# Edits to an antibody Fv against the molybdopterin synthase sulfur carrier subunit

Target, the bacterial molybdopterin synthase sulfur carrier subunit: MNLTIKYYAFLRDKAGVSSEVIDVDIRTAEELYNLLNEKYQFQIDKSQLRVAVNDEFVDFNTSLVGNDKVVFIPPVAGG

Starting Fv, numbered sequentially along each chain: VH: EVKLLESGGGLVKPGGSLKLSCTASGISFEFLPVSWVRQIPEKRLEWVASIDFEGKTDYPDSVAGRFTISRDNVRNILYLQMSSLRSEDTALYYCARGDHLSYWGQGTLVTVSS VL: DIVMTQAAFSNPVTLGTSASISCRSTKSLQIGENLNRLYWYLQKPGQSPQLLIYQGSSRFSGVPNRFSSSGSGTDFTLRISRVEAEDVGVYYCAQVDWDSATFGGGTKLEIK

Here is the predicted structure of the unmutated complex.
């Protein structure tokens, strides 16, 4: 599925981009975060983050669908 | 259950200043971008300011240098400081939230007239 | 600079039939396969705009499946099947990005 992802703060610094479009085969926001954490080595547990899908805050177990816009929000002040 | 409420509109002379406010309930301004969008009477919608999670602001050329967006995350209030107002700034001003502009207030009317 | 162009009025339709509204942009809005920075909003009389379609063809939460959008790049069409009286209003297409937005002039839906 195609997803649009926005990164803030140290997540953006680790990813090297502020946003990206990716095509991945995953089911939930948690699975997405695990994939990206492995790729970029964010090294922060998802319990310290918030996630928004299409302008609504959701639980990490939320199912994703194609064309979702996903935002990961790290702790304030860059950690 | 998300509600956005604009205020601070009114009649102002050209060259004047006005500060708009937007309050929110059921949602925080803190973590997603928030924007001001204006609607010229009976016609166009025009984006005029945005501010993101990190405080990065952006403006179109039509208002750059004259308008300043800011927010108070503790009070959950978005502001638009407008200066050097012109007659073409006459519009209904909405606050809108999110990357999809999915939540909108009812708007506050600004009239710039001699 | 992107310009979004819409006709001011739709072709009038009978309740229960289909309507189509066209939108054109001066630059391609495509950002991936079947993914475009194209949005549709409805402004009902006396109300604020409400989001219908995001990122080309995706329906926003709570929007009935009789609303659909097609097209890619520079040409887009919103289709409304089984038009109802509450669908009356002005339909705006927009290019929406992380840091800016550009709206079309709006198309008023007319019902016979």
């Amino acid at each position: 599925m195609n997803l649009t992802i926005k990164y803030y703060a140290f997540l953006r610094d680790k990813a090297g981009v502020s946003s990206e479009v990716i095509d991945v085969d995953i089911r939930t926001a948690e699975e997405l975060y695990n994939l990206l954490n492995e790729k970029y080595q964010f090294q922060i547990d998802k319990s310290q983050l918030r996630v928004a899908v299409n302008d609504e805050f959701v639980d990490f177990n939320t199912s994703l669908v194609g064309n979702d816009k996903v935002v990961f929000i790290p702790p304030v002040a860059g950690g | 259950e998300v509600k956005l409420l604009e205020s601070g509109g009114g009649l102002v002379k050209p060259g004047g200043s006005l500060k708009l406010s937007c309050t929110a309930s059921g949602i925080s301004f803190e973590f997603l971008p928030v924007s001001w969008v204006r609607q010229i009477p009976e016609k166009r919608l025009e984006w005029v300011a945005s501010i993101d999670f990190e405080g990065k602001t952006d403006y179109p050329d039509s208002v750059a240098g004259r308008f300043t967006i800011s927010r108070d995350n503790v009070r959950n209030i978005l502001y638009l400081q407008m200066s050097s107002l012109r007659s073409e700034d006459t519009a209904l001003y909405y606050c809108a939230r999110g990357d999809h502009l999915s939540y909108w207030g009812q708007g506050t009317l600004v009239t710039v007239s001699s | 600079d992107i310009v979004m162009t819409q006709a001011a009025f739709s072709n009038p339709v009978t309740l229960g039939t289909s309507a189509s509204i066209s939108c054109r942009s001066t630059k391609s809005l495509q950002i991936g396969e079947n993914l475009n920075r194209l949005y549709w909003y409805l402004q009902k009389p006396g109300q604020s705009p409400q989001l219908l379609i995001y990122q080309g063809s995706s329906r926003f939460s709570g929007v009935p499946n009789r609303f659909s959008s097609s097209g890619s790049g520079t040409d887009f069409t919103l289709r409304i099947s089984r038009v109802e009286a509450e669908d009356v209003g002005v339909y705006y297409c927009a290019q929406v990005d992380w840091d800016s937005a550009t709206f079309g002039g709006g198309t008023k839906l007319e019902i016979k």

All structures were predicted, and each outcome came from comparing modelled interfaces rather than from measurement.

Design 1. In this binder, VH G98A/VL Y39E was predicted to reduce binding sharply. VH G98 in CDR-H3 had only grazed target D55, as had VL Y39 in CDR-L1 with target K69. The edits added a methyl group and exchanged a ring for an acid, but the variant could not be placed reliably on the target, leaving the cause unresolved.

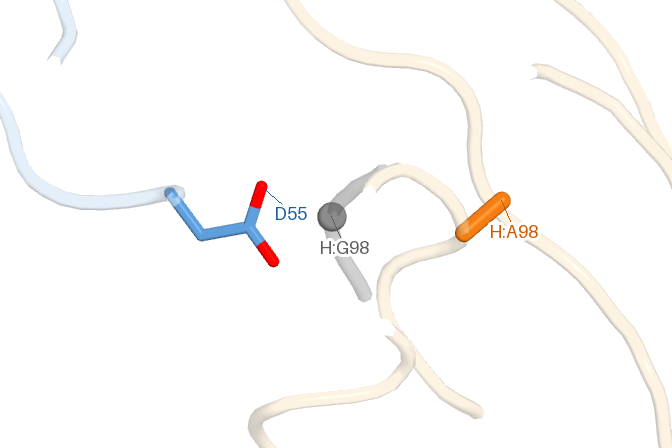
VH G98A near target D55, overlaid on the earlier pose, with old residues gray, new ones orange and target residues blue. The close-ups each come from a single predicted structure, whose polar contacts are dashed; the discussion ignores those that don't recur across predictions.

Design 2. Modelled binding after VH L32R/D99N was much weaker. VH L32 in CDR-H1 had rested against target A52, D55 and F57, a partly nonpolar patch that may suit a charged arginine poorly. VH D99 in CDR-H3 had hydrogen-bonded through its backbone to target D55, with their negative charges close together. Asparagine removed that charge, but no dependable complex emerged to show either edit's effect.

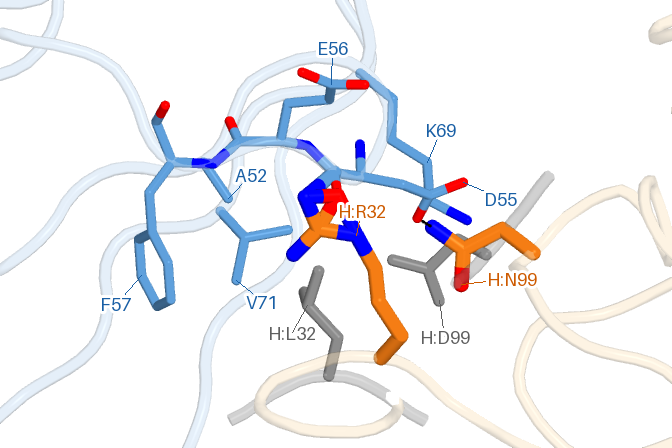
VH L32R/D99N with target A52, D55, F57 and K69.

Design 3. The VH F53L/E54M variant's predicted affinity decreased greatly. In CDR-H2, VH F53 had lain against target Y8 and I73, while VH E54 had touched Y8, hydrogen-bonded to the target A9 backbone and formed a salt bridge with target R12. Methionine cannot replace those polar interactions, a plausible cause, although the edits were not separated and the new binding mode was uncertain.

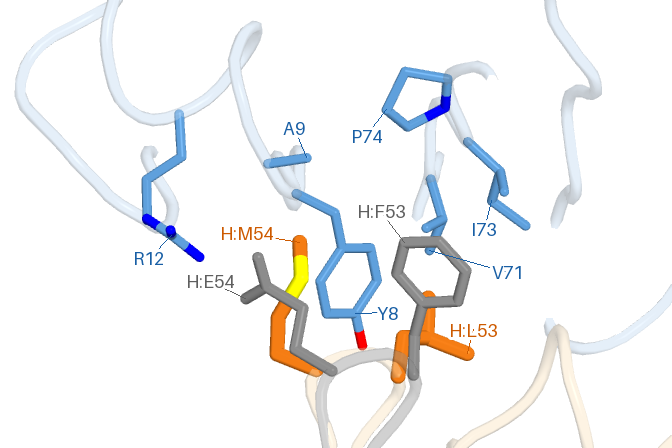
VH F53L/E54M, overlaid on the earlier pose, with target Y8, A9, R12 and I73.

Design 4. The VH H100N/VL F60Y form was predicted to grip the target more tightly, and became the incumbent. In CDR-H3, asparagine gave up the histidine's contacts with target N54, kept the backbone hydrogen bond to target D55 and formed a hydrogen bond with target K69. An amide oxygen is a good acceptor for lysine, which may have helped. In CDR-L2, VL Y60 only brushed target E56, where phenylalanine had brushed target N54. VH Y103 also gained packing against E56. Neither edit could be credited alone.

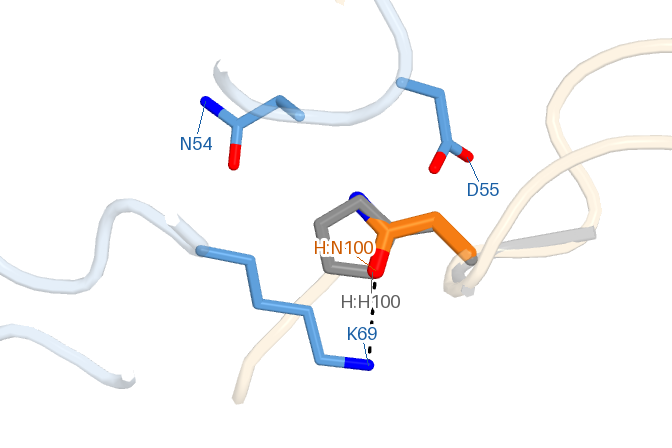
VH H100N with target N54, D55 and K69.

Design 5. With VH F31L/L101Y, the Fv was predicted to bind far more weakly than the incumbent. VH F31 in CDR-H1 had nestled against target R50, F57 and I73, whereas VH L101 in CDR-H3 had scarcely reached target D55. Neither replacement held a consistent contact. The Fv shifted, losing the VH R97 hydrogen bond to the D55 backbone and the VH Y103 packing against target E56. Removing the phenyl ring may have cost an anchor, though the bulky new tyrosine could also have contributed.

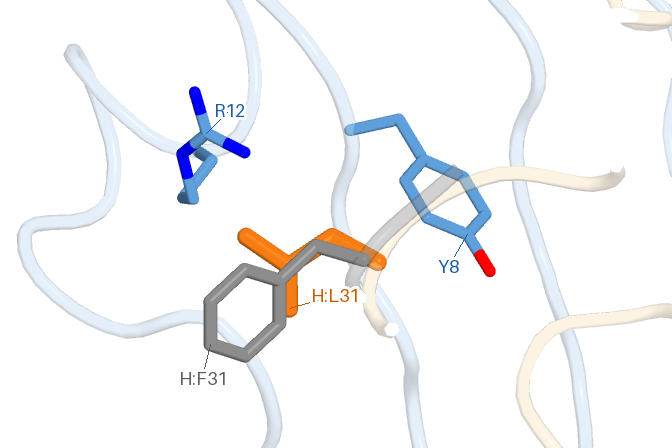
VH F31L with target Y8 and R12, the earlier binder overlaid on the new pose.

Design 6. In this binder, VH G98S greatly reduced predicted binding. Glycine had made only marginal contact with target D55, yet this single edit left no credible bound arrangement. The contacts did not explain the loss. CDR-H3 may lack room for a side chain here, or may need backbone angles that glycine adopts most readily.

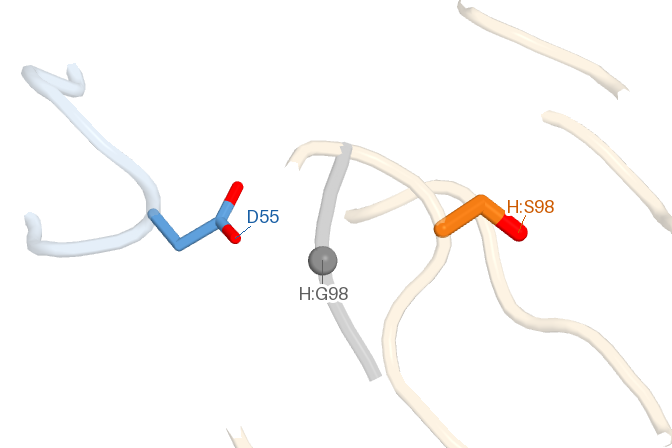
VH G98S, overlaid on the earlier pose, beside target D55.

Design 7. Computed binding after VH G98H/VL Y54Q was much weaker. The framework residue VL Y54 had both packed against and hydrogen-bonded to target N54, and glutamine offered a polar group without the ring. The variant's placement was unreliable. Given design 6, putting histidine in place of the glycine near target D55 might have sufficed for the loss.

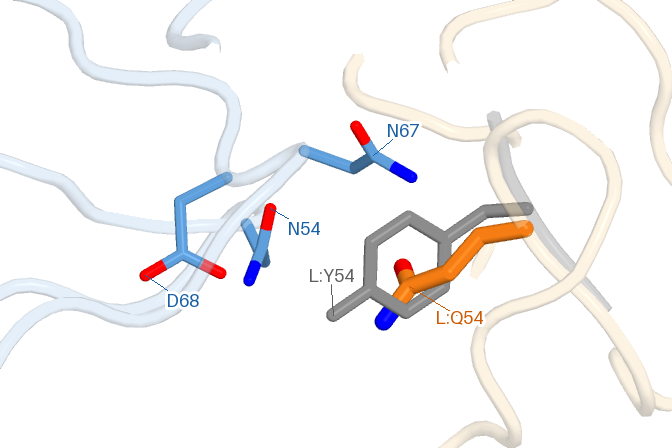
VL Y54Q, overlaid on the earlier pose, with target N54, N67 and D68.

Design 8. The VH D52M/VL S58Q variant's modelled affinity fell steeply. VH D52 in CDR-H2 had leaned on target Y8, and VL S58 in CDR-L2 had skimmed target G66 and N67. Both replacements were longer and might have crowded their surroundings, but there was no trustworthy complex to confirm this.

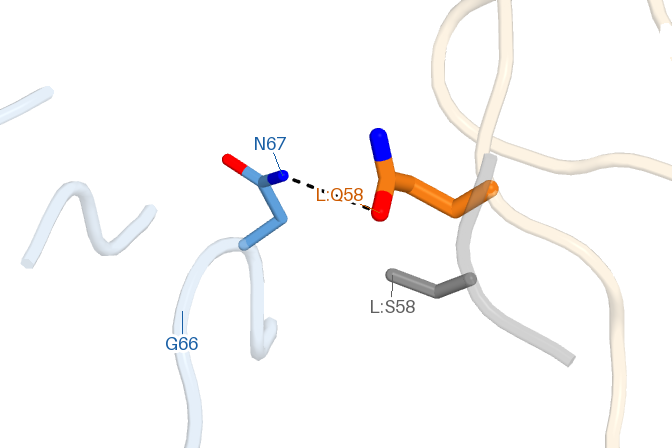
VL S58Q with target G66 and N67.

Design 9. The VH Y103S/VL Q55E form was predicted to hold the target far less tightly. VH Y103 in CDR-H3 had met target E56 through packing and a hydrogen bond, which serine was probably too short to preserve. VL Q55 in CDR-L2 had hydrogen-bonded to target T4 and lain against target K69, and glutamate removed its donor group while adding charge. The binding mode became uncertain, and either edit could have been responsible.

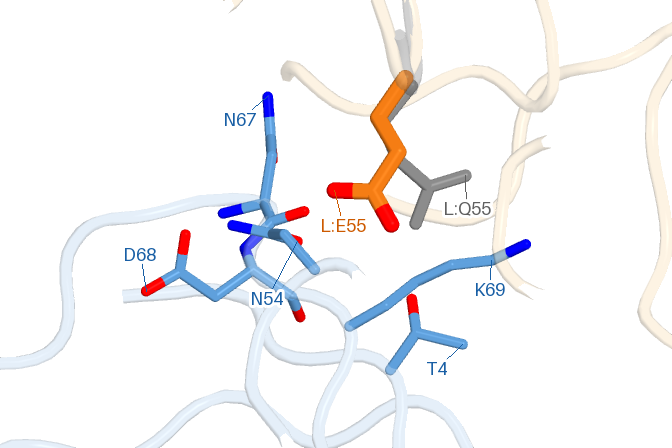
VL Q55E, overlaid on the earlier pose, with target T4, N67, D68 and K69.

Design 10. With VH G98F/VL Y54F, the Fv was expected to bind much more weakly than the incumbent. A large ring replaced the glycine beside target D55, and VL position 54 lost the hydroxyl available for bonding to target N54. No reliable complex resulted. Because the glycine was already known to be sensitive, this revealed little about the hydroxyl.

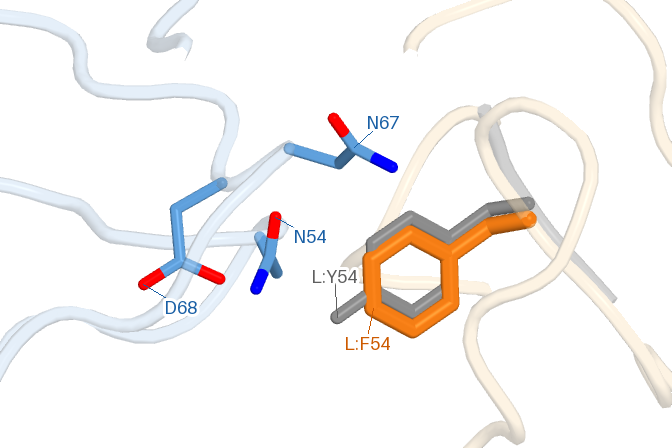
VL Y54F, overlaid on the earlier pose, with target N54, N67 and D68.

Design 11. In this binder, VL Q55T reduced modelled binding. Threonine still lay against target K69 but hydrogen-bonded to the target N67 backbone instead of target T4. VH D99 lost its backbone bond to K69, and VL W98 lost packing with target I5 and V71 while gaining a hydrogen bond to target S19. Glutamine's longer reach may have kept these neighbors better seated on the target's strands.

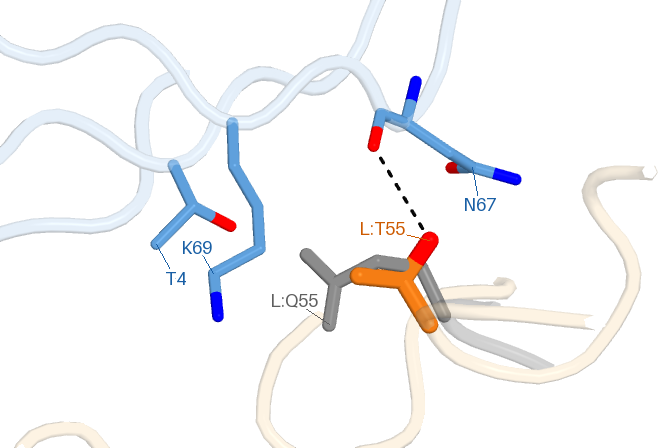
VL Q55T with target T4, N67 and K69.

Design 12. Predicted binding after VH D99L/VL Y54E was far weaker. VH L99 kept the backbone hydrogen bond to target D55, but the one to target K69 gave way to packing. VL E54 still touched target N54 without hydrogen-bonding to it, and VL W98 lost contact with target V71. New bonds from VL Q55 to the target N67 backbone and from VL W98 to target S19 did not compensate. Replacing tyrosine with an acid near an already acidic target loop may have been costly, though that edit was not isolated.

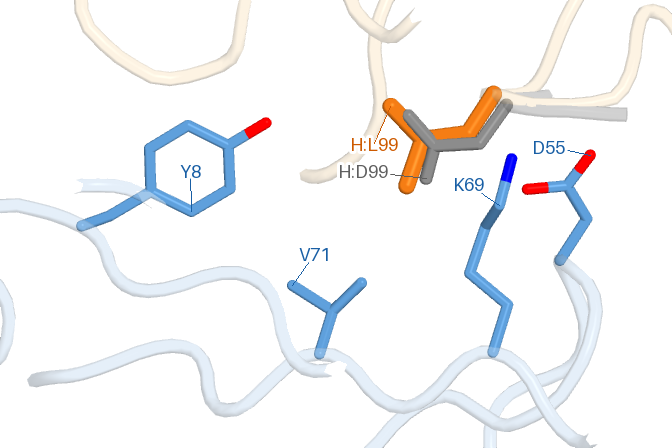
VH D99L with target Y8, D55, K69 and V71.

Design 13. The VL Y39D/Y54V variant's computed affinity decreased. In the incumbent, VL Y39 had hydrogen-bonded to target K69, but the shorter aspartate found no lasting partner despite its complementary charge. VL V54 touched target N54 and K69 without the tyrosine's hydrogen bond. VH D99 traded its backbone bond to K69 for a salt bridge with target K6, and VH Y103 lost its hold on target E56. The tyrosines probably supplied reach and polar tips that this shorter pair could not match.

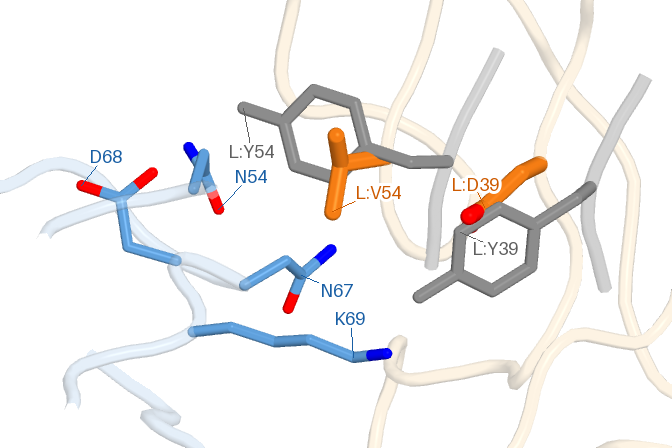
VL Y39D/Y54V with target N54, N67, D68 and K69.

Design 14. The VL S57N form was predicted to grip the target about as tightly as the incumbent, and was not carried forward. In CDR-L2, asparagine turned a glancing contact with target N67 into a hydrogen bond, and VL W98 gained one to target S19. Such bonds may do little more than replace those otherwise made with water.

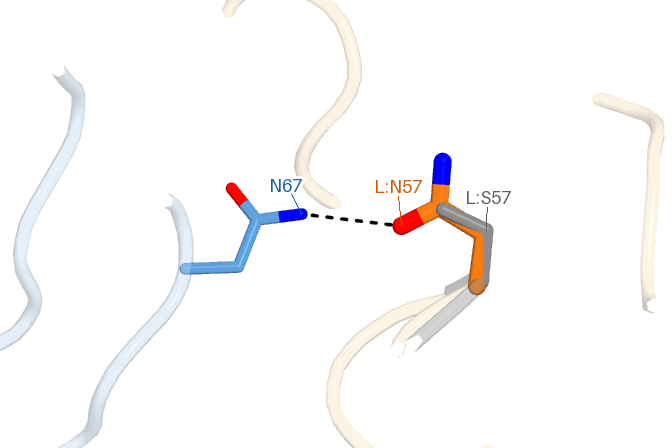
VL S57N beside target N67.

Design 15. With VH D99Y, the Fv was predicted to bind more strongly than the incumbent, and replaced it. Tyrosine kept the backbone hydrogen bond to target D55, though not that to target K69, and removed the negative charge beside D55. It also packed against target Y8 and V71 and hydrogen-bonded to Y8, while VL W98 gained a bond to target S19. Charge relief and the ring's new contacts probably both helped. Asparagine and leucine had also removed the charge, but in designs that fared badly with a second edit.

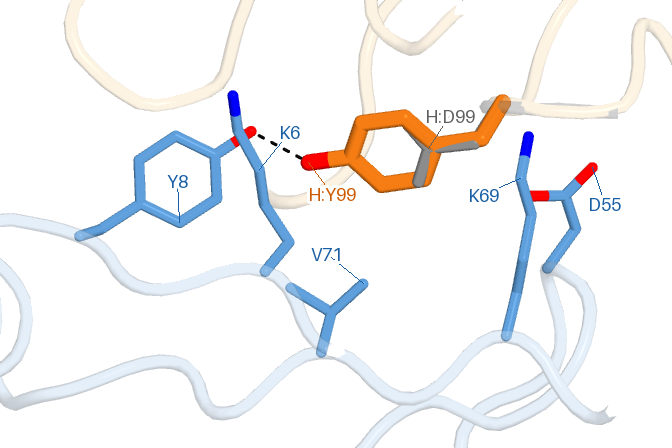
VH D99Y with target Y8, D55, K69 and V71.

Design 16. In this binder, VH L32M/F53I boosted predicted binding, and both edits were retained. VH M32 lay against target D55 and F57, as leucine had. VH I53 kept the contacts with target Y8 and I73 but lost target P74, and VH Y99 gained a backbone hydrogen bond to target K69. Both positions stayed hydrophobic and may have fitted more comfortably, but these small contact changes did not clearly explain the gain.

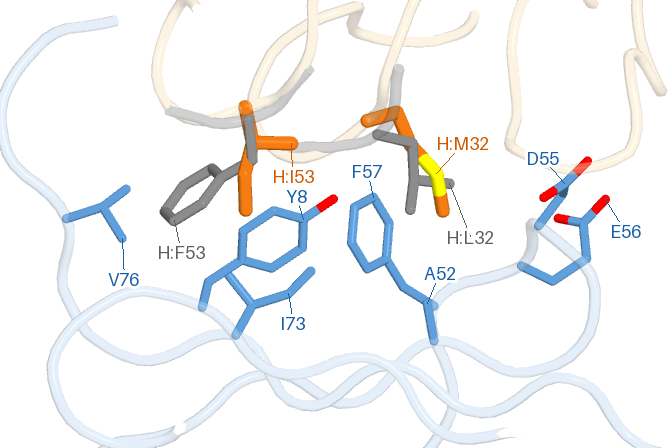
VH L32M/F53I with target Y8, D55, F57 and I73.

Design 17. Modelled binding after VL L35Y/W98L was much weaker. VL W98 in CDR-L3 had spread across target T4, I5, K6, S19, K69 and V71 and hydrogen-bonded to S19, whereas leucine reached only K69. In CDR-L1, VL L35 had rested on target V21 and N67, and tyrosine left V21 for target N2 and G66. Backbone bonds from VH Y99 to K69 and from VL N34 to N67 disappeared, although VL Q55 and S58 gained bonds to N67. Losing the broad indole was the likeliest cause, but was not tested alone.

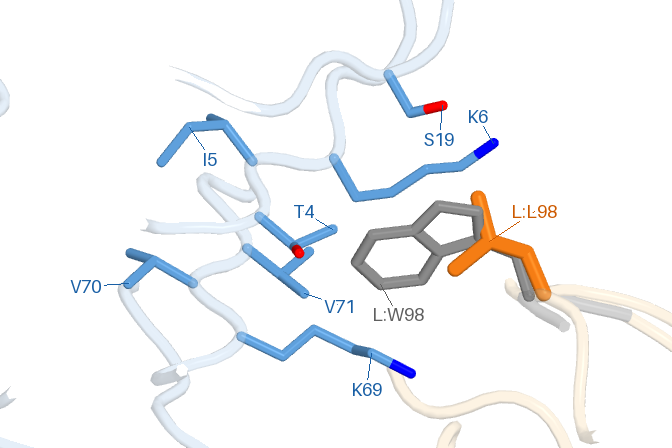
VL W98L with target T4, I5, K6, S19, K69 and V71.

Design 18. The VL L35K variant's predicted affinity decreased. Lysine stayed against target V21 and hydrogen-bonded to target N2, T4 and N67, and VL Q55 also gained bonds to N67. However, backbone bonds were lost from VL E33 to N2, from VL N34 to N67 and from VH Y99 to target K69. The new polar contacts apparently did not repay these losses and the cost of confining a flexible, charged side chain.

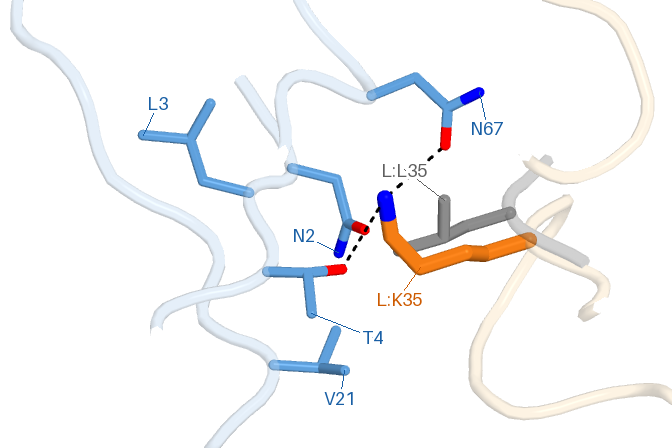
VL L35K with target N2, T4, V21 and N67.

Design 16 was the best overall. It carried VH L32M/F53I/D99Y/H100N and VL F60Y, gave a confidently modelled interface, and was predicted to bind far more strongly than the starting Fv.

Final sequence: VH: EVKLLESGGGLVKPGGSLKLSCTASGISFEFMPVSWVRQIPEKRLEWVASIDIEGKTDYPDSVAGRFTISRDNVRNILYLQMSSLRSEDTALYYCARGYNLSYWGQGTLVTVSS VL: DIVMTQAAFSNPVTLGTSASISCRSTKSLQIGENLNRLYWYLQKPGQSPQLLIYQGSSRYSGVPNRFSSSGSGTDFTLRISRVEAEDVGVYYCAQVDWDSATFGGGTKLEIK

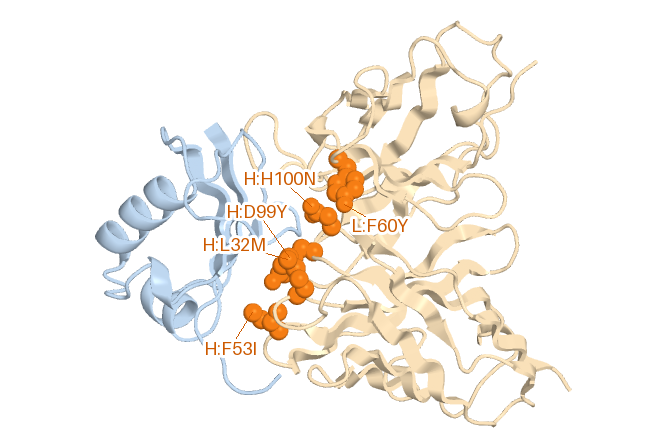
The final complex, with the target pale blue, the binder pale orange and the side chains that differ from the start as orange spheres.

Overall, the predictions favored hydrophobic packing around target Y8, F57 and I73, supplied by a ring at VH 31 and by methionine and isoleucine at VH 32 and 53, with an acid at VH 54 facing target R12. In CDR-H3 they favored glycine at VH 98, tyrosine at VH 99 reaching target Y8 and V71, and an amide at VH 100 for target K69, the last tested only alongside VL F60Y. VH R97, S102 and Y103 added hydrogen bonds to the target loop bearing D55 and E56. On VL, the preferred interface had a broad tryptophan at 98 across the target's strands, leucine at 35 against target V21, glutamine at 55 reaching target T4, and tyrosines at 39 and 54 bonding to target K69 and N54.

The predictions disfavored every side chain tried at VH 98, shortening VL Q55 to threonine, and placing lysine at VL 35. Paired edits also argued, less directly, against removing VH F31, E54 or Y103, or VL Y39, Y54 or W98. Extra hydrogen bonds to target N67 brought no predicted gain and did not justify giving up existing packing or backbone contacts.